Nanobody edits against a bacterial four-helix bundle protein

Target sequence: MDFTKTKGFKDLIVWQKGYQLVLEIYKVTKSFPQEESYGLSQQMRRSAVSIPSNIAEGYGRRGNKEYRQFLSIAYGPRCELETQYYLSIDLGFSKSNEVLRSLMREVRAMLYRLINPTNS

Starting nanobody: QVQLVESGGGLVQAGGSLRLSCAASGRTSSIAAMGWFRQAPGKEREFVAVVFSIGGNTDYAHSVKGRFTISRDNAKNTVYLQMNSLKPEDTAVYYCAVNLGGGRISDPDYWGQGTQVTVSS

Co-folded model of the target and the binder:
């Protein structure tokens, strides 16, 4: 991915981490049982894609308030995805994956910080 | 809160190689990305390469792709830039840079003091 050709949302670290998270979710869900193609596999992919999509949408807004609103909208799917991932492990569809867990933690921390800037 | 120390710069003939190192110290636990920028005389500072803390993803400026390789030693909080097939237009001060998180790749949070790379023809 070429970060230097545009100063758009691809320059945002949280977007890059969200994008990588999507790629990891597609890898993980590729090995799910075929009967989950329209079940948990589809749900997890939808939740994952919503994260960088909402970050990019917020970047296109003019105000900091609107930007934070879309970051908040991205936070929901991030939490939803985490729940779905735990389910996939407990149902035996996947195993714990530290890269994926770390990406989810990073995205959560970055979104939280951007939504809730320090006011002292 | 993060100090960056570059090393490995110098004078090299065109076609040659150099390896730059940058060691990070201080509050390094929240580093999300480490990278290199460069500034030639009379020009704006430009992005060269970046490596992310998770997954080891990398990216490069178009002008150096295929010739430069960025890598990171997480245990040492050190980033390296292997520069091969150097050209006179690679002559610049090279700056190590760090992003803590939530920001932009193009606007790092911390900068090193820079190391000079001079490529003679």
């Amino acid at each position: 991915m070429d970060f230097t050709k545009t100063k758009g949302f691809k320059d945002l670290i949280v977007w890059q981490k969200g994008y990588q998270l999507v790629l990891e979710i597609y890898k993980v869900t590729k090995s799910f049982p075929q009967e989950e193609s329209y079940g948990l596999s589809q749900q997890m992919r939808r939740s994952a894609v919503s994260i960088p999509s909402n970050i990019a949408e917020g970047y296109g807004r003019r105000g900091n308030k609107e930007y934070r609103q879309f970051l908040s909208i991205a936070y929901g799917p991030r939490c939803e995805l985490e729940t779905q991932y735990y389910l996939s492990i407990d149902l035996g569809f996947s195993k714990s994956n530290e890269v994926l867990r770390s990406l989810m933690r990073e995205v959560r921390a970055m979104l939280y910080r951007l939504i809730n800037p320090t006011n002292s | 809160q993060v100090q960056l120390v570059e090393s490995g710069g110098g004078l090299v003939q065109a076609g040659g190689s150099l390896r730059l190192s940058c060691a990070a110290s201080g509050r390094t636990s929240s580093i999300a990305a480490m990278g290199w920028f460069r500034q030639a005389p009379g020009k704006e500072r430009e992005f060269v390469a970046v490596v992310f803390s998770i997954g080891g993803n990398t990216d490069y400026a178009h002008s150096v792709k295929g010739r430069f390789t960025i890598s990171r030693d997480n245990a040492k909080n050190t980033v390296y830039l292997q520069m091969n097939s150097l050209k006179p237009e690679d002559t610049a001060v090279y700056y190590c840079a760090v992003n803590l998180g939530g920001g932009r790749i193009s606007d790092p949070d911390y900068w090193g003091q820079g190391t000079q790379v001079t490529v003679s023809s």

Residues were numbered sequentially along each chain, not by an antibody scheme. The site was mostly helical. The nanobody's CDR2 met target Phe3, Gln16, Gln20, Ser102, Leu103 and Glu106, while CDR3 ran along target Asp11 to Ile13. Every structure and binding verdict was computed, and none was measured. Each round edited the incumbent, the best nanobody so far.

Round 1. Given threonine in place of Asn57 and leucine in place of Ile105, the variant was expected to fall far short of the incumbent. Asn57 had hydrogen-bonded to target Gln20, and Ile105 had paired its backbone with target Asp11. No reliable pose emerged, and neither edit could be singled out.

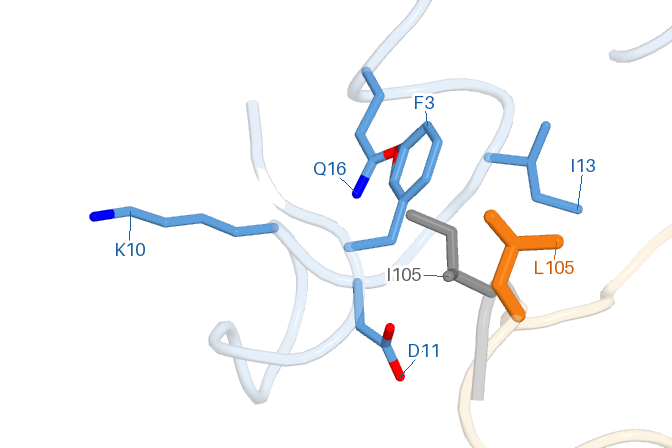
Leucine in place of Ile105 near target Phe3, Asp11 and Ile13, with the old side chain gray, the new one orange and the target's residues blue. These views use one predicted model apiece and draw its polar contacts as dashes; some don't hold up in repeat predictions, and the text doesn't count them.

Round 2. With asparagine in place of Ala32 and valine in place of Gly55, the nanobody became a much tighter binder in the model. In CDR1, Ala32 had only grazed the target, whereas Asn32 rested against target Met110. Val55 reached target Gln20 and Leu103, where glycine had made no lasting contact. New hydrogen bonds joined binder Ser53 to target Lys17 and binder Gly102 to target Val14. Filling spare room may have settled the loops. Both edits were carried forward.

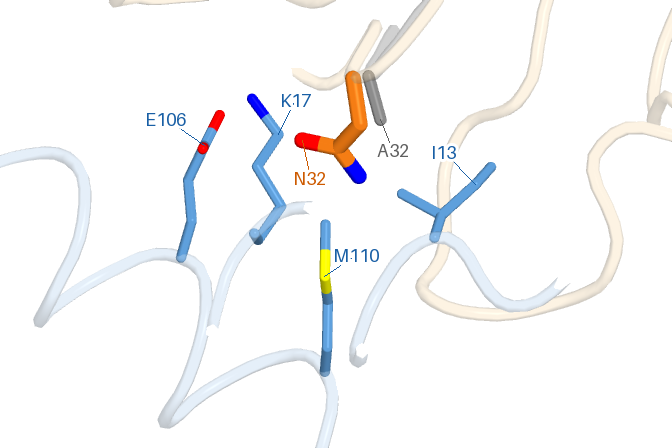
Asparagine in place of Ala32, with target Ile13, Lys17 and Met110.

Round 3. The form with tyrosine in place of Ile54 and leucine in place of Asn57 was predicted to perform far worse than the incumbent. Ile54 had nestled among target Val99, Ser102, Leu103 and Glu106, and Asn57 against target Gln20. The variant could not be placed with confidence; perhaps the ring crowded the helix.

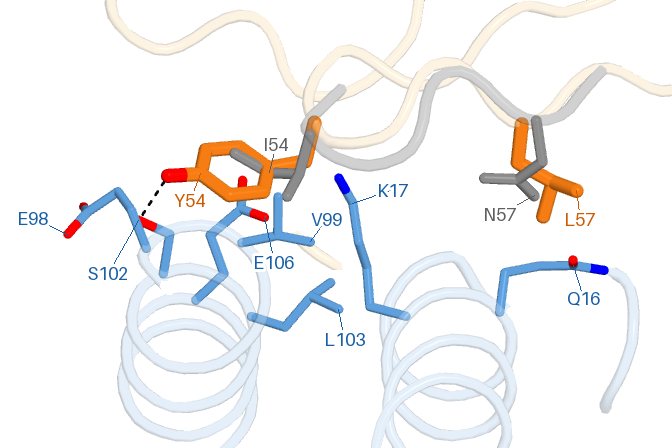
Tyrosine in place of Ile54 and leucine in place of Asn57, with target Gln16, Val99 and Leu103.

Round 4. Isoleucine in place of Phe52 and lysine in place of Ile105 sent predicted binding sharply down. Phe52 had covered target Ile13 and Gln16, and Ile105 had touched target Phe3 and Ile13. The pose became uncertain, possibly because a ring was lost and a charge brought beside nonpolar groups.

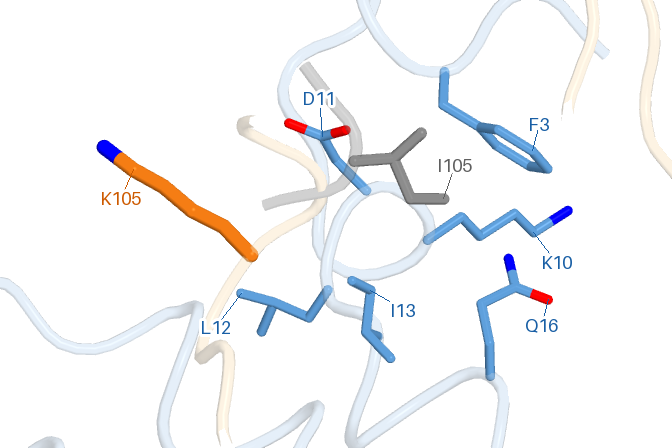
Lysine in place of Ile105, laid onto the earlier pose, with target Phe3, Asp11 and Ile13.

Round 5. The variant with isoleucine in place of Asn32 and aspartate in place of Ser106 was expected to bind far less tightly. Asn32 had met target Met110, and Ser106 had hydrogen-bonded to target Asp11. Repulsion between aspartates was plausible, but there was no dependable pose to check.

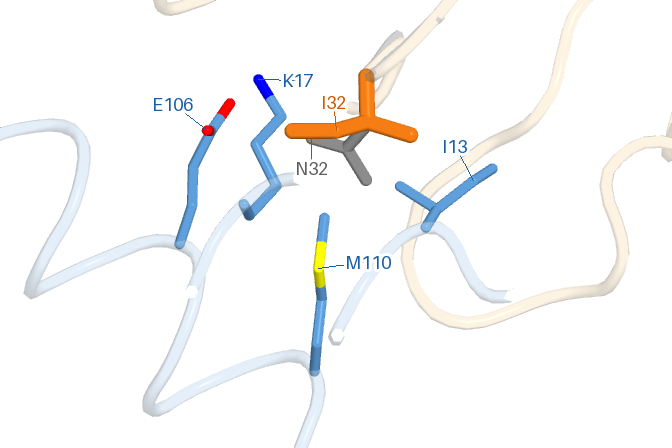
Isoleucine in place of Asn32, laid onto the earlier pose, with target Ile13 and Met110.

Round 6. Per the model, serine in place of Phe52 and tyrosine in place of Ser106 probably impaired recognition severely. Ser52 lost target Ile13 and only brushed target Gln16. Tyr106 lay against target Asp11 without serine's hydrogen bonds. The pose shifted, and binder Ser53 lost its bond to target Glu106.

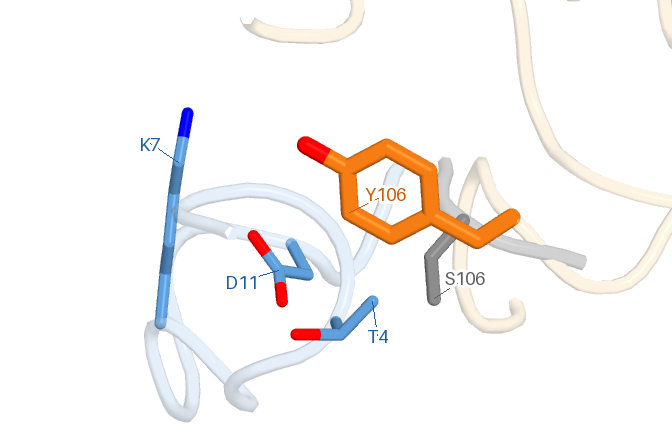
Tyrosine in place of Ser106, with target Thr4, Lys7 and Asp11.

Round 7. Given tyrosine in place of Ser53 and valine in place of Ser106, predicted binding fell far below the incumbent's. Ser53 had hydrogen-bonded to target Lys17 and Glu106, and Ser106 to target Asp11. No credible pose remained, perhaps because neither replacement could mimic a small hydroxyl side chain.

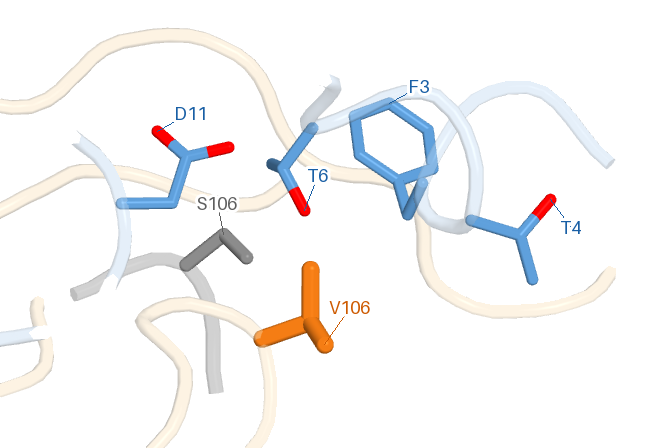
Valine in place of Ser106, with target Phe3, Thr4 and Asp11.

Round 8. Once tryptophan stood in place of both Ile54 and Gly103, the nanobody became a far weaker binder in the model. Ile54 had fitted against the helix bearing target Leu103, and Gly103 had paired with the backbone of target Ile13. The pose was unresolved; either large ring might have clashed.

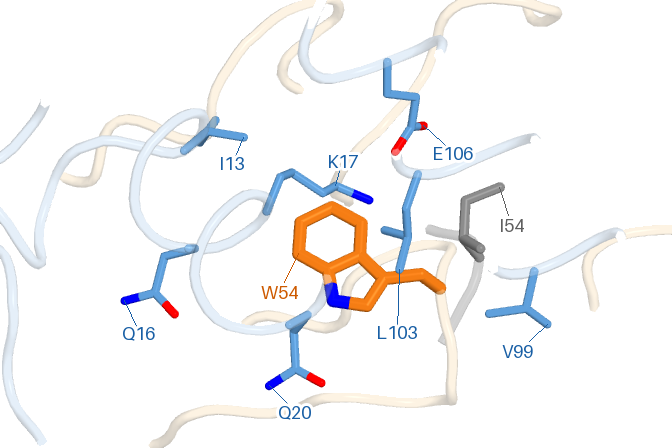
Tryptophan in place of Ile54, laid onto the earlier pose, with target Val99, Leu103 and Glu106.

Round 9. The form with phenylalanine in place of Asn99 and arginine in place of Leu100 was predicted to perform much worse. Position 99 still touched target Ile13, and position 100 still had no lasting contact. The contacts did not explain the drop.

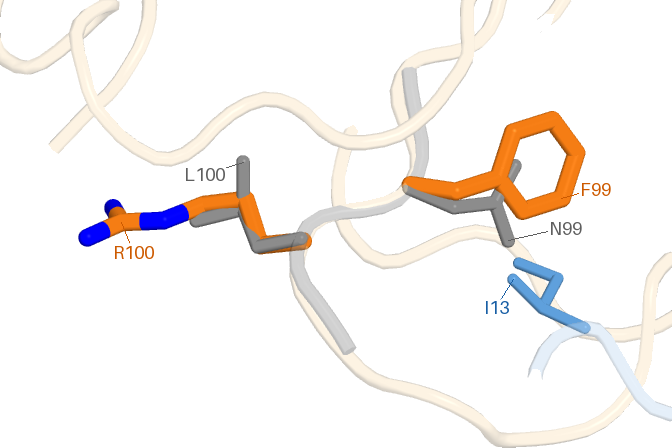
Phenylalanine in place of Asn99 and arginine in place of Leu100, with target Ile13.

Round 10. Methionine in place of Asp59 and arginine in place of Leu100 raised predicted binding. Met59 kept the contact with target Phe3 and added target Gln16, while Arg100 merely skimmed target Arg113. An uncharged, flexible chain plausibly suited the aromatic ring better, although methionine was not tested alone. Arginine's presence here also pointed to Phe99 as the problem in round 9. Both edits joined the incumbent.

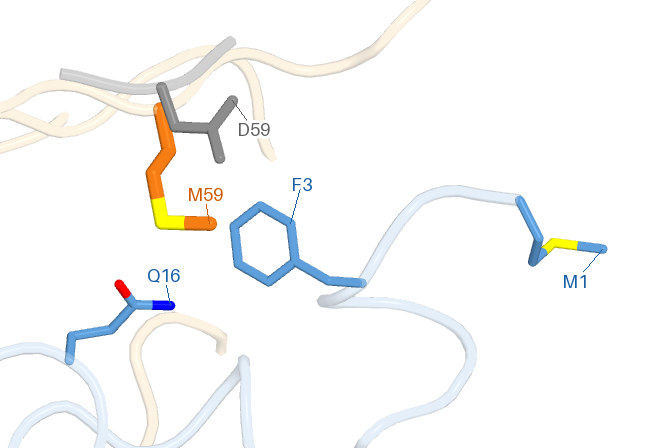
Methionine in place of Asp59, with target Met1, Phe3 and Gln16.

Round 11. The variant with leucine in place of Phe52 and serine in place of Gly102 was expected to bind less tightly. Leu52 kept target Gln16 but lost target Ile13 and Lys17. The new serine reached target Met110 and Leu114 but lacked glycine's backbone bond to target Val14. Either loss could have outweighed the added packing.

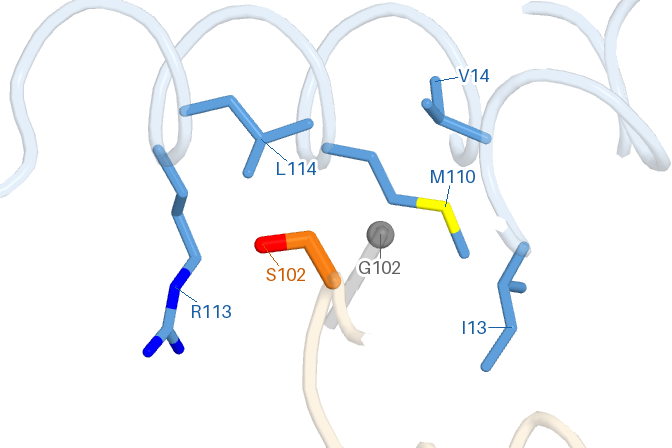
Serine in place of Gly102, with target Val14, Met110 and Leu114.

Round 12. Per the model, threonine in place of Ile54 and lysine in place of Gly103 probably left recognition intact. Thr54, branched like isoleucine, kept target Val99 and Leu103 and hydrogen-bonded to target Glu106. Lys103 preserved the backbone bond to target Ile13 and reached target Leu114. Both seemed tolerable, but the incumbent stayed.

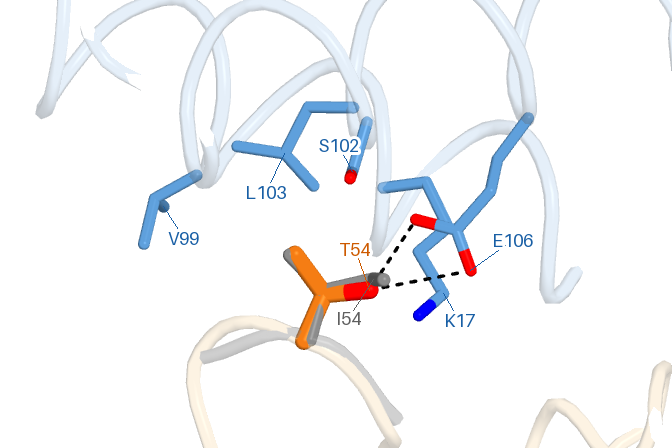
Threonine in place of Ile54, with target Val99, Leu103 and Glu106.

Round 13. Given isoleucine in place of Phe52 and alanine in place of Arg104, the variant was expected to trail the incumbent badly. Ile52 retained only target Gln16. Arg104 had formed a salt bridge with target Asp11 and hydrogen bonds to target Tyr59 and the Lys7 backbone; alanine scarcely reached target Asp11 and Leu12. Both positions had lost coverage, which probably mattered.

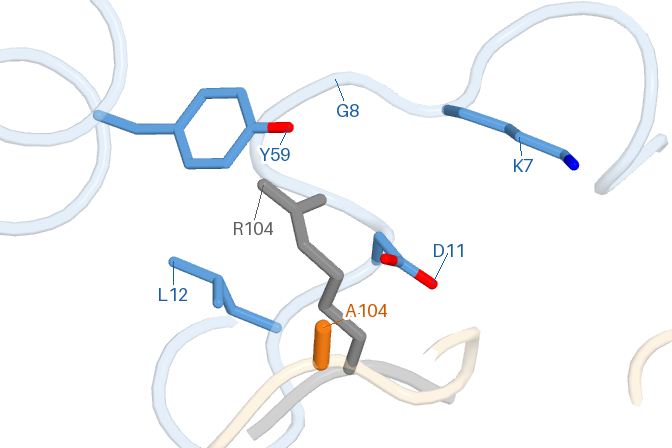
Alanine in place of Arg104, with target Lys7, Asp11, Leu12 and Tyr59.

Round 14. With glutamine in place of Asn32 and tyrosine in place of Asn57, the modelled binder became neither tighter nor weaker. Gln32 traded target Met110 for target Ile13 and a backbone hydrogen bond to target Lys17. Tyr57 stayed against target Gln20, so that position evidently had room for a ring. Neither edit was kept.

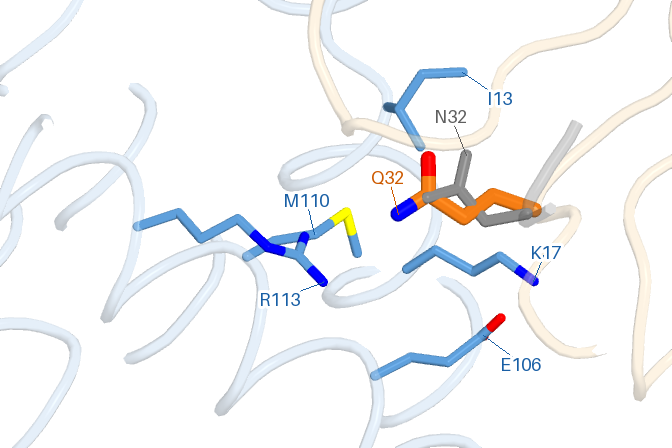
Glutamine in place of Asn32, with target Ile13, Lys17 and Met110.

Round 15. The form with methionine in place of Arg104 and tyrosine in place of Ser106 was predicted to perform on a par with the incumbent. Met104 gave up the salt bridge but lay along target Lys7, Asp11 and Leu12. Tyr106 touched target Lys7 and, unlike in round 6, hydrogen-bonded to target Asp11. Packing may have compensated for the lost charge. The incumbent stood.

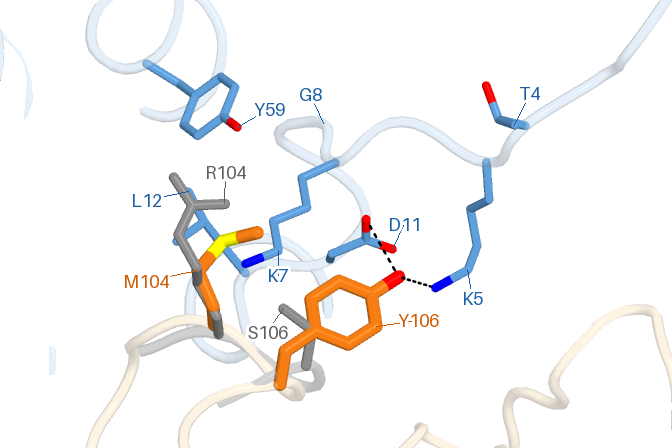
Methionine in place of Arg104 and tyrosine in place of Ser106, with target Lys7, Asp11 and Leu12.

Round 16. Arginine in place of both Gly103 and Ser106 lowered predicted binding steeply. Arg103 kept the backbone bond to target Ile13. Arg106 lost serine's contact with target Thr4 but formed a salt bridge with target Asp11. These contacts offered little explanation for so large a drop.

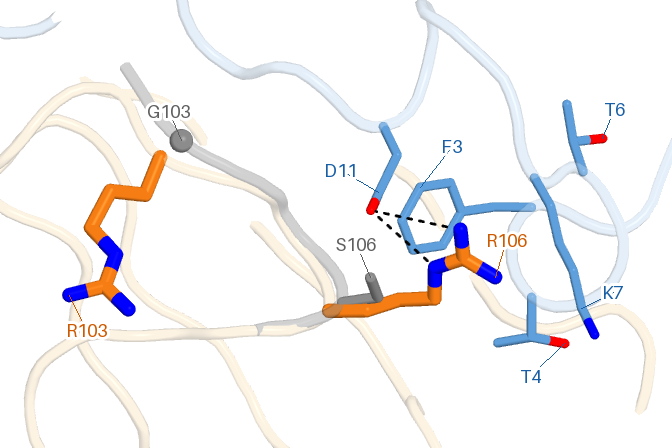
Arginine in place of Gly103 and Ser106, with target Thr4, Lys7 and Asp11.

The best design came from round 10 and carried Asn32, Val55, Met59 and Arg100. Its interface was confidently modelled, and its predicted binding far exceeded that of the start.

Final nanobody: QVQLVESGGGLVQAGGSLRLSCAASGRTSSINAMGWFRQAPGKEREFVAVVFSIVGNTMYAHSVKGRFTISRDNAKNTVYLQMNSLKPEDTAVYYCAVNRGGGRISDPDYWGQGTQVTVSS

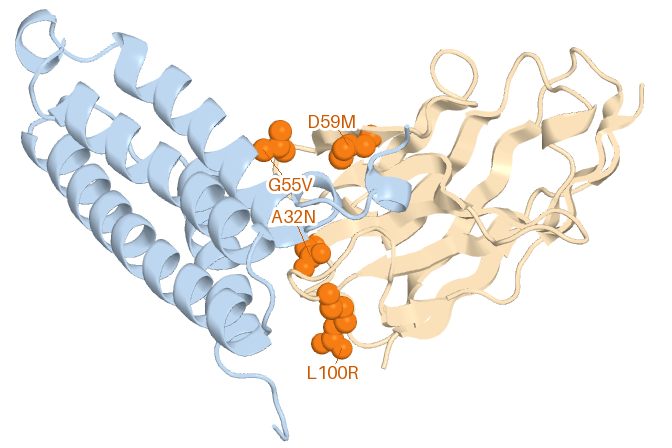
The final complex, with the target pale blue, the binder pale orange and side chains differing from the start as orange spheres.

Since edits came in pairs, preferences at single positions remained inferences. The predictions favored a CDR3 whose Gly102, Gly103 and Ile105 paired with the backbone of target Val14, Ile13 and Asp11. Around target Asp11, they favored a long side chain at binder position 104 and a hydroxyl at 106: arginine with serine, or methionine with tyrosine.

In CDR2, they favored Phe52 over target Ile13, Gln16 and Lys17, and the small polar Ser53 by target Lys17 and Glu106. Compact branched residues at binder positions 54 and 55 suited target Leu103, and methionine at 59 suited target Phe3. Binder position 32 accepted either amide side chain.

The predictions argued against shrinking Phe52, as every variant that did so fared worse. They also disfavored pairs that put rings at binder positions 53, 54 or 99, leucine or lysine at 105, or aspartate, valine or arginine at 106.